# Tuning a minibinder against Ignicoccus sirohydrochlorin cobaltochelatase

Target sequence: MKILTVLLLVAHGSKNEKFNEMVLRVAMQLKRKAGKVYVGFLLGTPSVREAAEKAFAESDEVIVVPFFIAEGSHVVKDLKKEIEEVAKGSGKKVVFAKALGDHPLVVEALYQRFVEALRSSITS

Starting binder: MSEEEKRAFIQKMKSELQKIKEKAEKGGPSEELRSKFTRLYYKLYKMAFKKKFFKSEEEEEEFEDLMDEIYELFEEAEEREEKKKQ

Folding the sequences together gives this model.
Amino acid sequence: MKILTVLLLVAHGSKNEKFNEMVLRVAMQLKRKAGKVYVGFLLGTPSVREAAEKAFAESDEVIVVPFFIAEGSHVVKDLKKEIEEVAKGSGKKVVFAKALGDHPLVVEALYQRFVEALRSSITS
Amino acid sequence: MSEEEKRAFIQKMKSELQKIKEKAEKGGPSEELRSKFTRLYYKLYKMAFKKKFFKSEEEEEEFEDLMDEIYELFEEAEEREEKKKQ
């Protein structure tokens, strides 16, 4: 079955597969919200290219969501070029979402982590 | 990886996922169980990018359905915990 839109979650990845597992936990949660989600890693398996190829094989539109705080690095530019090459070869639409940056929910998550640590220090 | 080794790996993954499902149904999900599920999910996710990993589209769907069922059990448990906090 062909899906109209796929969320392609792109993360840096790590030699430490526990980091990559965490990204997969995020992706599983996104799947419940967005339907079909693929994950690609700059450093890890599957690669950004592998994940993009699968996403475009299954849909007419791929929305790339960078699991990064900021977009200013040449690394982010290179991954966009690579994904655009895959999209161009397929003739399908690609849209790049903004990085997380200072999104209000990022601020809320940071504050909740602060509160959790504060409460732990008070009760211990 | 030979075809025999691939088939053994797939059968082991199915068995482990089914055990996780059974544990989640009987005793409810735990952080340890969720971590084990995520590790197995990632392992299978990586292998599924290999050409012709599953013998058929039906086999791939079977695994996706099983993983979705397990995830739903975790979601139901989170909803119960959230209601307890009210």

The structures here were modelled, so every effect on binding is a prediction, not a measurement.

## 1. A48→S

A48, on the binder's second helix, only grazed the target's K54. With serine there, computed binding went up sharply, and this mutant became the best design so far. S48 hydrogen-bonded to K54 through both side chain and backbone, and binder E75 gained a salt bridge to target R32. A small polar group probably suited the lysine better than a methyl did.

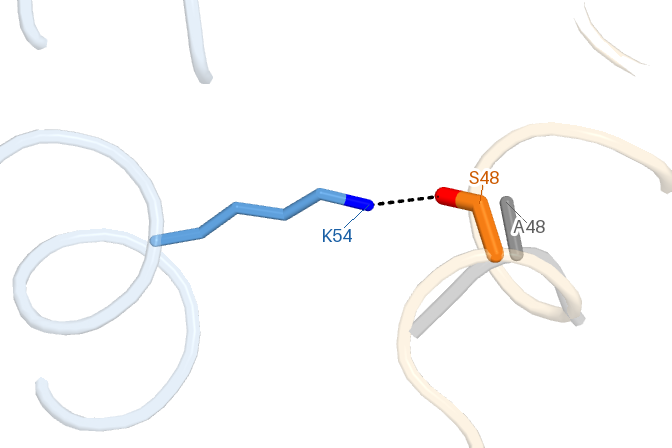
A48→S beside target K54, with the old side chain gray, the new one orange and target residues blue. Only one of the repeated predictions is pictured each time, with dashes for its possible hydrogen bonds; the description keeps to bonds found in a majority of the models.

## 2. T38→D, S48→A, E79→D

T38, on helix 2, nestled against the target's helical residues E21, L24, R25 and M28. S48 held target K54, while E79, on helix 3, had no lasting contact. The modelled interaction got weaker. D38 formed a salt bridge with R25 but left threonine's other partners, and A48 gave up the K54 hydrogen bonds. Either loss could have mattered.

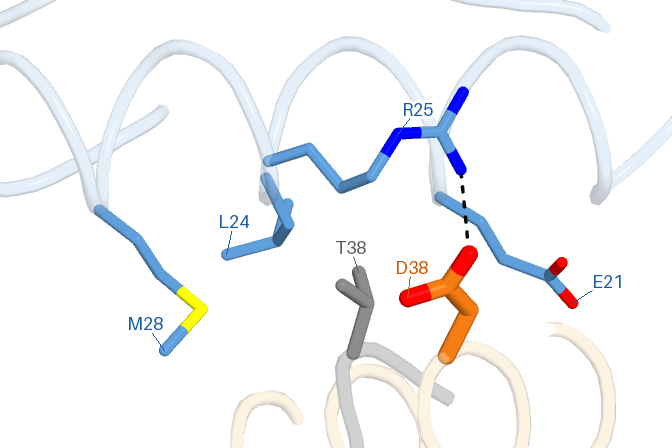
T38→D with target E21, L24, R25 and M28.

## 3. Y45→S, F49→Y, E79→L

On helix 2, Y45 lay against target L24, Y38, V39 and P46 and hydrogen-bonded to the backbone of V39, a strand residue. F49 covered target Y38, P46, E50, A51 and K54, and E79 was free. This was a far poorer predicted binder, with no reliable placement on the target. Losing the Y45 ring was a plausible cause, though not an isolated one.

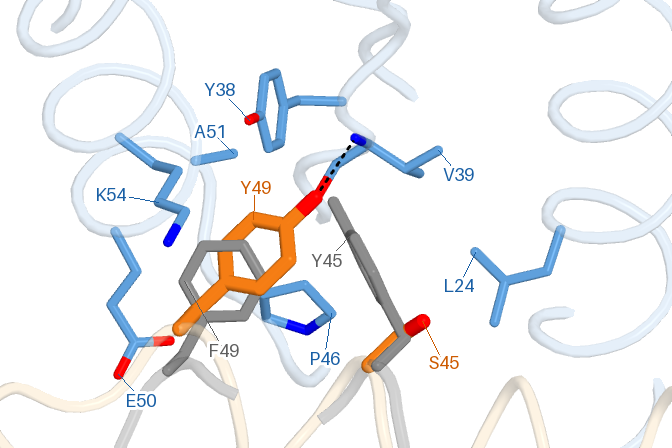
F49→Y and Y45→S with target L24, Y38, V39, P46 and K54.

## 4. S35→K

S35, on helix 2, just brushed the target's R25. Lysine there was predicted to impair binding. It too only skimmed R25, so the contacts did not explain the drop.

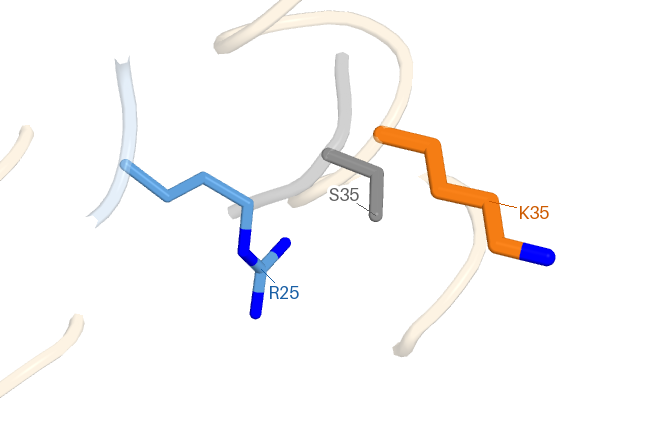
S35→K next to target R25.

## 5. T38→E, Y42→E, E75→K

Y42, on helix 2, rested against target N20, E21, L24 and F41, hydrogen-bonding to N20 and the backbone of loop residue T45. T38 sat by target E21 and L24, and E75, on helix 3, paired with target R32. Computed binding went down steeply, and no convincing complex emerged. Acids near E21 and a lysine facing R32 may have added repulsion to the loss of a ring.

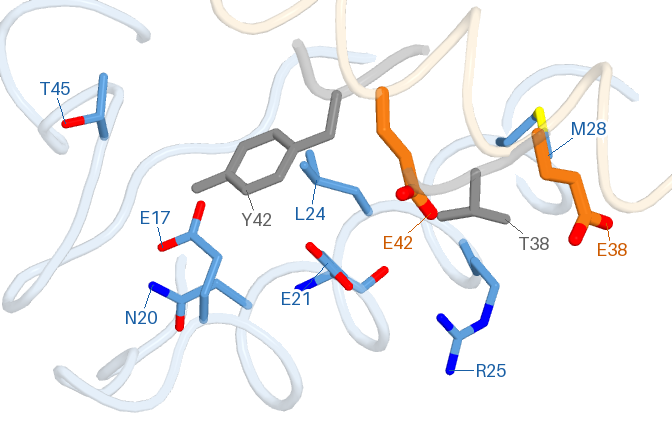
Y42→E and T38→E with target N20, E21, L24, R25 and T45.

## 6. T38→Q

This swap changed only the threonine that met target E21, L24, R25 and M28. The modelled interaction got much weaker. Q38 kept just R25, and binder Y42 lost target F41. New salt bridges from binder E60 and E64 to target K54 and K36 did not compensate. Compact threonine apparently fitted this spot in a way that longer glutamine could not.

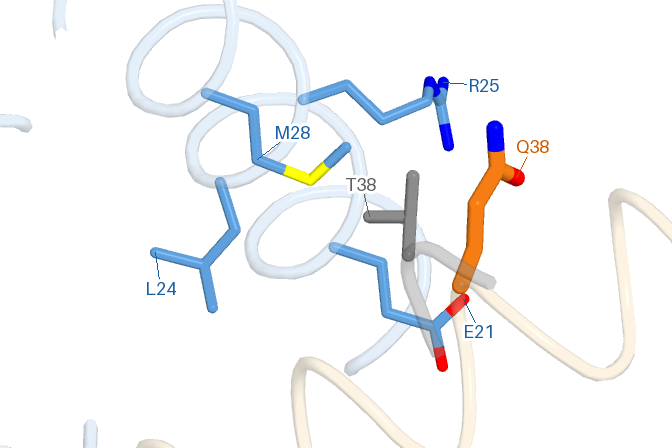
T38→Q with target E21, L24, R25 and M28.

## 7. Y42→M, Y45→T, E79→Q

Y42 and Y45 flanked target L24, each hydrogen-bonding to the target's backbone, whereas E79 had no steady partner. The swaps were predicted to impair binding severely, and the binder found no dependable position. Methionine and threonine probably could not replace the rings' broad surfaces and far-reaching hydroxyls.

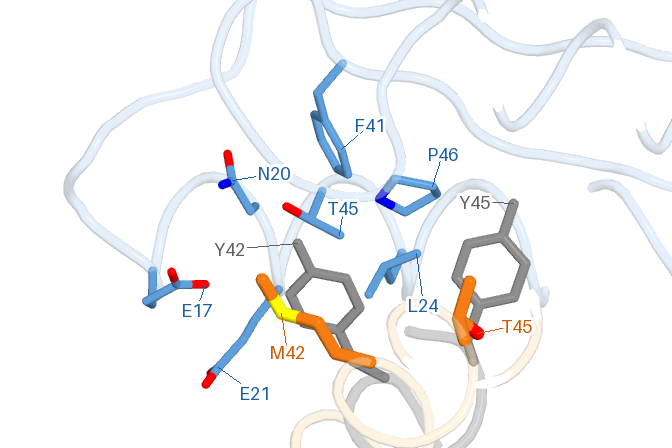
Y42→M and Y45→T with target N20, L24, F41, T45 and P46.

## 8. T38→D, Y42→I, S48→Y

Along helix 2, T38 touched target E21, L24, R25 and M28, Y42 bonded to target N20 and T45, and S48 held target K54. The result was a much poorer predicted binder with no trustworthy docking arrangement. Separate footholds had changed together, so no single swap could be blamed.

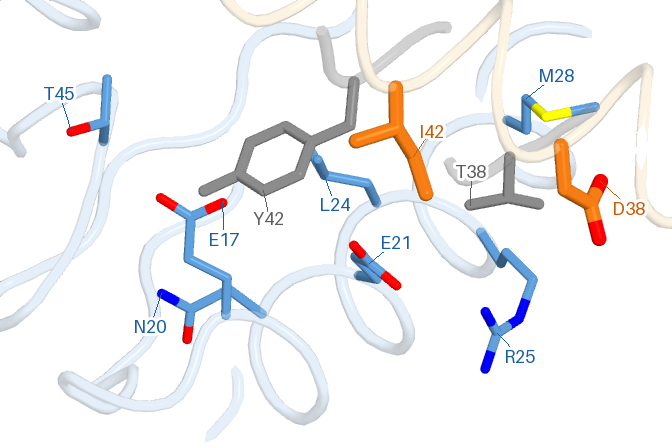
Y42→I and T38→D with target N20, E21, L24, R25 and T45.

## 9. Y45→T, F49→Y, E78→L

Y45 and F49 shared the target's Y38 and P46, while E78, on helix 3, leaned on target Q29. Computed binding went down a long way. Binder T45 reached only P46, and L78 had no steady contact. Y49 took over the hydrogen bond to the target's V39 backbone, which suggested that this bond could not make up for lost packing.

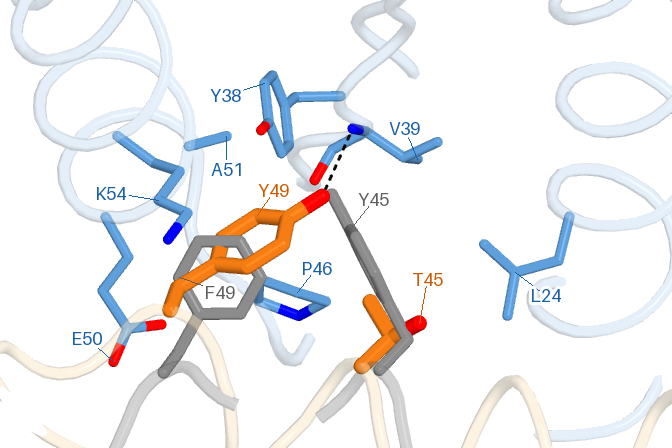
F49→Y and Y45→T with target L24, Y38, V39, P46 and K54.

## 10. Q11→E, T38→A, Y45→T

Q11, on helix 1, made no regular target contact, while T38 and Y45 both met target L24. The modelled interaction became far weaker, leaving the binding geometry uncertain. Shrinking both helix 2 residues likely removed too much cover from that leucine and its surroundings.

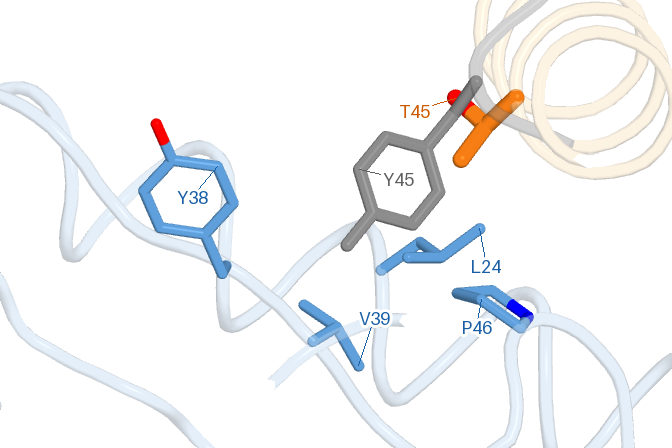
Y45→T with target L24, Y38, V39 and P46.

## 11. F74→K

F74, on helix 3, spread across the target's R25, M28 and Q29. The lysine mutant was a poorer predicted binder. K74 retained only M28, probably because a thin, positive chain was a poor substitute for a flat ring beside an arginine.

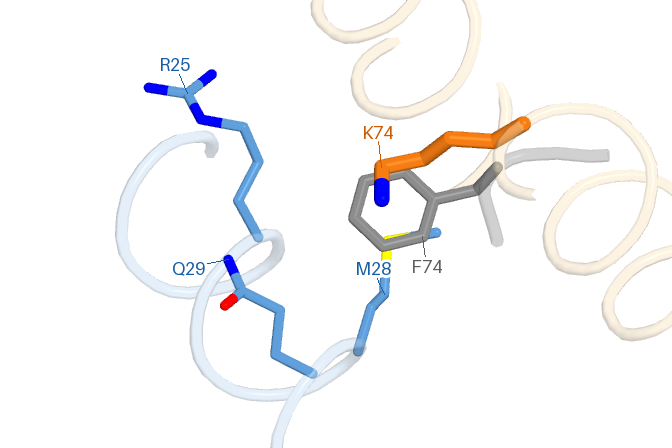
F74→K with target R25, M28 and Q29.

## 12. S35→E, T38→Q, Y71→I

S35 grazed target R25, and T38 sat among target E21, L24, R25 and M28. Y71, on helix 3, lay against target M28 and K31 and hydrogen-bonded to the backbones of M28 and R32. Computed binding went down heavily. E35 had no steady partner, Q38 again kept only R25, and I71 touched M28 and R32 without hydrogen bonds. Since T38→Q was so costly alone, the other swaps were hard to judge.

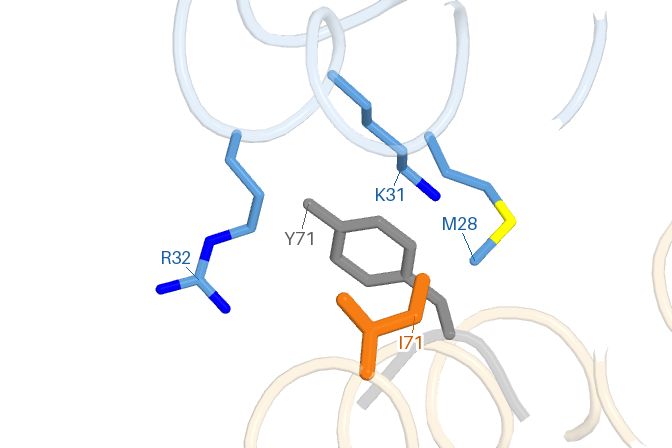
Y71→I with target M28, K31 and R32.

## 13. Y41→I, Y42→H, Y45→I

Y41, on helix 2, covered target L24 and M28, beside the hydrogen-bonding Y42 and Y45. Replacing them together was predicted to impair binding greatly, and the model could not settle on a complex. Smaller side chains presumably failed to reproduce the tyrosines' shape around L24.

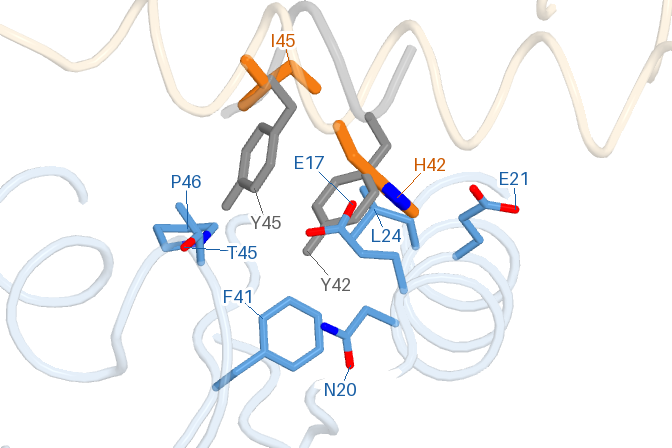
Y42→H and Y45→I, overlaid on the earlier design's pose, with target N20, L24, F41, T45 and P46.

## 14. R39→S, Y41→A, F49→Y

R39, on helix 2, formed a salt bridge with target E21. Y41 covered target L24 and M28, and F49 spanned the patch from target Y38 to K54. The modelled interaction got considerably weaker. S39 and A41 hardly reached their old partners, and both Y49 and Y45 lost target Y38. Lost charge pairing and nonpolar cover may both have contributed.

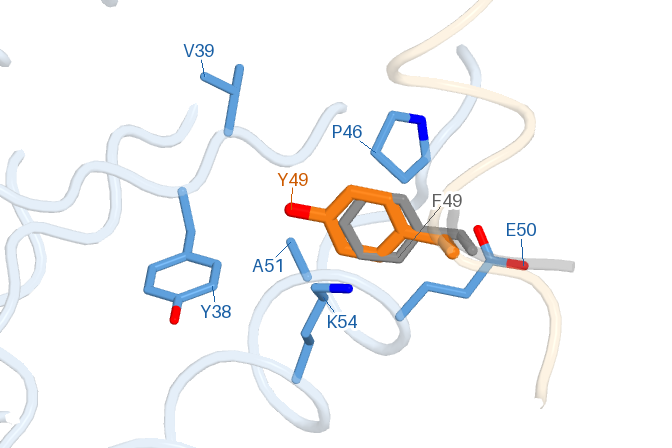
F49→Y with target Y38, P46, E50, A51 and K54.

## 15. R34→D, T38→I, Y45→F

R34, on helix 2, sat near the like-charged target R25. T38's partners included target M28, and Y45 bonded to the target's V39 backbone. This mutant was a far poorer predicted binder. D34 did gain a salt bridge to R25, but I38 lost M28, and F45 lost target Y38 and the hydrogen bond. The missing hydroxyls may have mattered, though neither was tested alone.

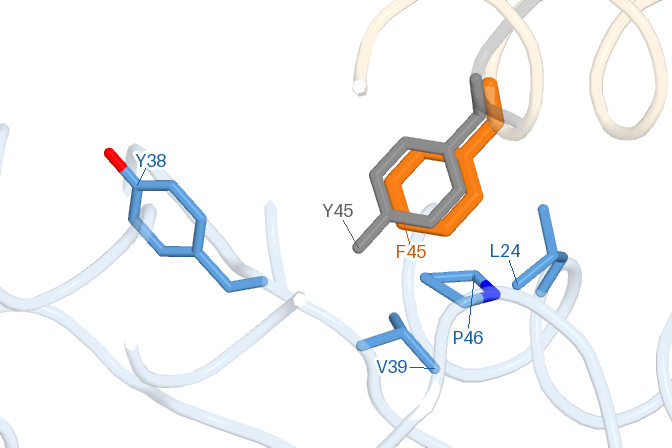
Y45→F with target L24, Y38, V39 and P46.

## 16. Y42→W, Y45→W, E75→D

The tyrosines hydrogen-bonded to target N20, T45 and V39, and E75 paired with target R32. Computed binding went down drastically, with no credible bound arrangement. Aromatic character alone seemed insufficient, perhaps because tryptophan is bulkier and lacks the hydroxyl.

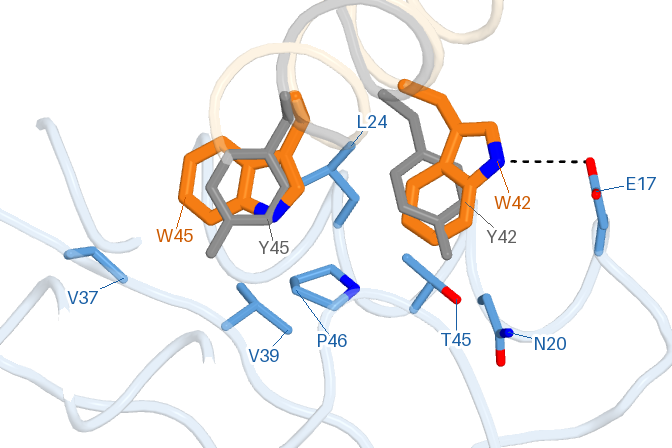
Y42→W and Y45→W with target N20, L24, V39, T45 and P46.

## 17. S15→A, R34→M, F37→Y

Neither S15 on helix 1 nor F37 on helix 2 had a steady target contact, and R34 was close to target R25. These swaps were predicted to improve binding, giving a new best design so far. A15 and Y37 made no lasting contact, while M34 settled against R25. Binder S35 gained a hydrogen bond to R25 and E78 a salt bridge to target R32, though D68 lost its bridge to target K31. Relief of charge repulsion was a plausible but unisolated reason.

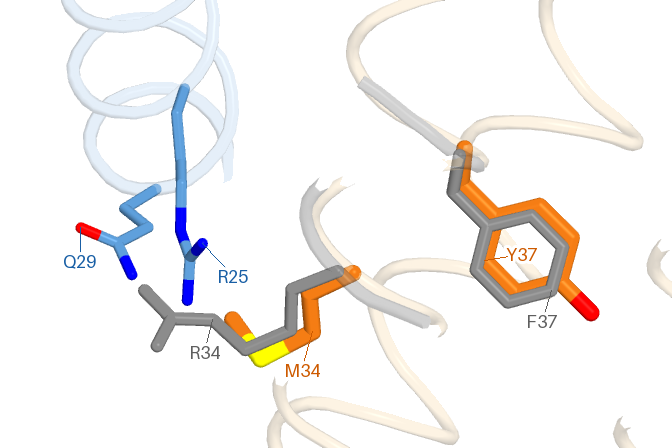
R34→M and F37→Y with target R25 and Q29.

## 18. P29→D, S35→K, E78→L

P29, in a binder loop, had no steady target contact. S35 now hydrogen-bonded to target R25, and E78 paired with target R32. The modelled interaction got stronger, and this became the best design so far. D29 stayed unengaged, K35 lay along R25, and L78 met target Q29 and R32. Binder E31 and M34 lost R25, and S48 kept only its backbone bond to target K54. Leucine's packing may have helped, but S35→K and E78→L had each appeared in poorer mutants, so context probably mattered.

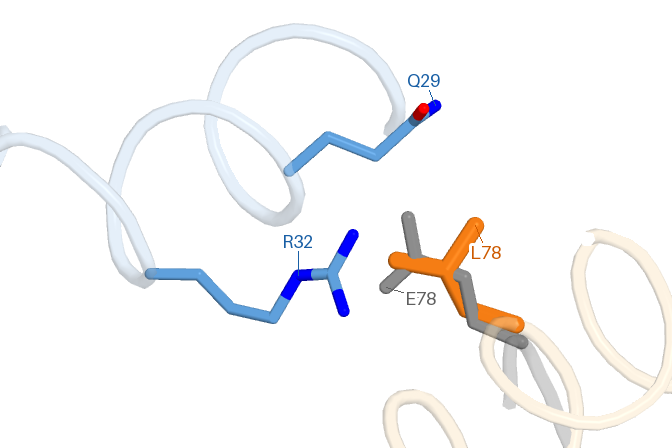
E78→L with target Q29 and R32.

## 19. Y42→R, S48→A, Y71→A

Y42 bonded to target N20 and T45, S48 to target K54, and Y71 to the target's M28 backbone. Computed binding went down markedly. R42 formed a salt bridge with target E17 and still touched L24, but lost its other partners. A48 scarcely reached K54, and A71 touched M28 and R32 without a hydrogen bond. The new charge pair apparently could not repay these losses.

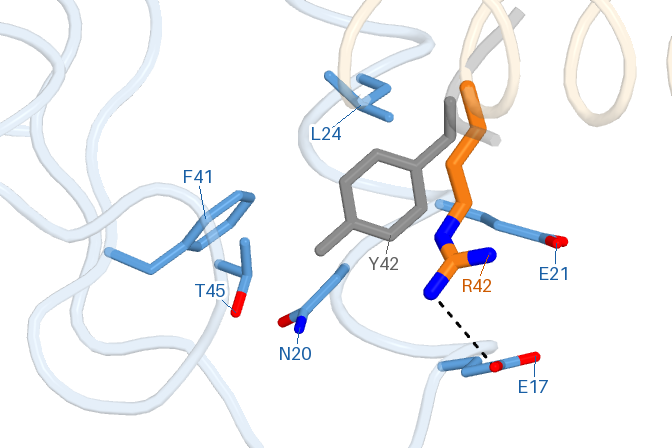
Y42→R with target E17, N20, E21, L24, F41 and T45.

## What this target wants

Mutant 18 was the best overall, a far better predicted binder than the start, with a confidently modelled interface. It carried S15→A, P29→D, R34→M, S35→K, F37→Y, A48→S and E78→L.

Final binder: MSEEEKRAFIQKMKAELQKIKEKAEKGGDSEELMKKYTRLYYKLYKMSFKKKFFKSEEEEEEFEDLMDEIYELFEEALEREEKKKQ

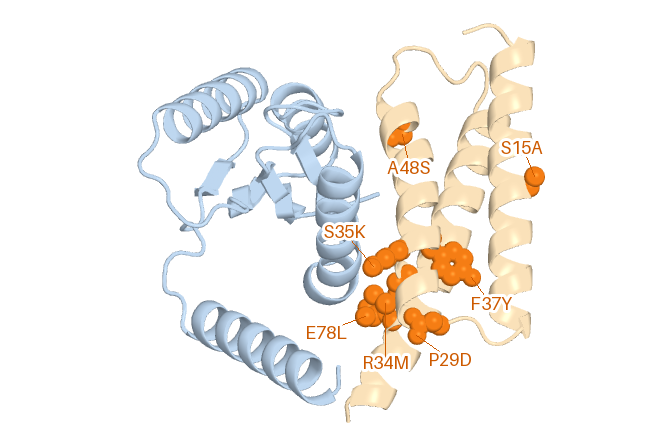
The final complex, with the target pale blue, the binder pale orange and side chains changed from the start as orange spheres.

The predictions favor a helix 2 with compact T38 and tyrosines at 41, 42 and 45 gathered around target L24. Y42 and Y45 also hydrogen-bond to the target's backbone, and F49 extends the aromatic cover over target Y38 and P46. Every mutant that changed these aromatics was predicted to bind far worse, although each carried several swaps.

Around that core, the models favor small, polar S48 beside target K54, with R39 and K46 pairing with target E21 and E17. On helix 3, they favor aromatic Y71 and F74 over target M28, while L78 and E82 engage target R32. Uncharged methionine at 34 also looks suitable, on less direct evidence.

The predictions argue against lengthening T38, putting lysine at 74, shrinking or enlarging the central tyrosines, and giving up close packing for a new salt bridge.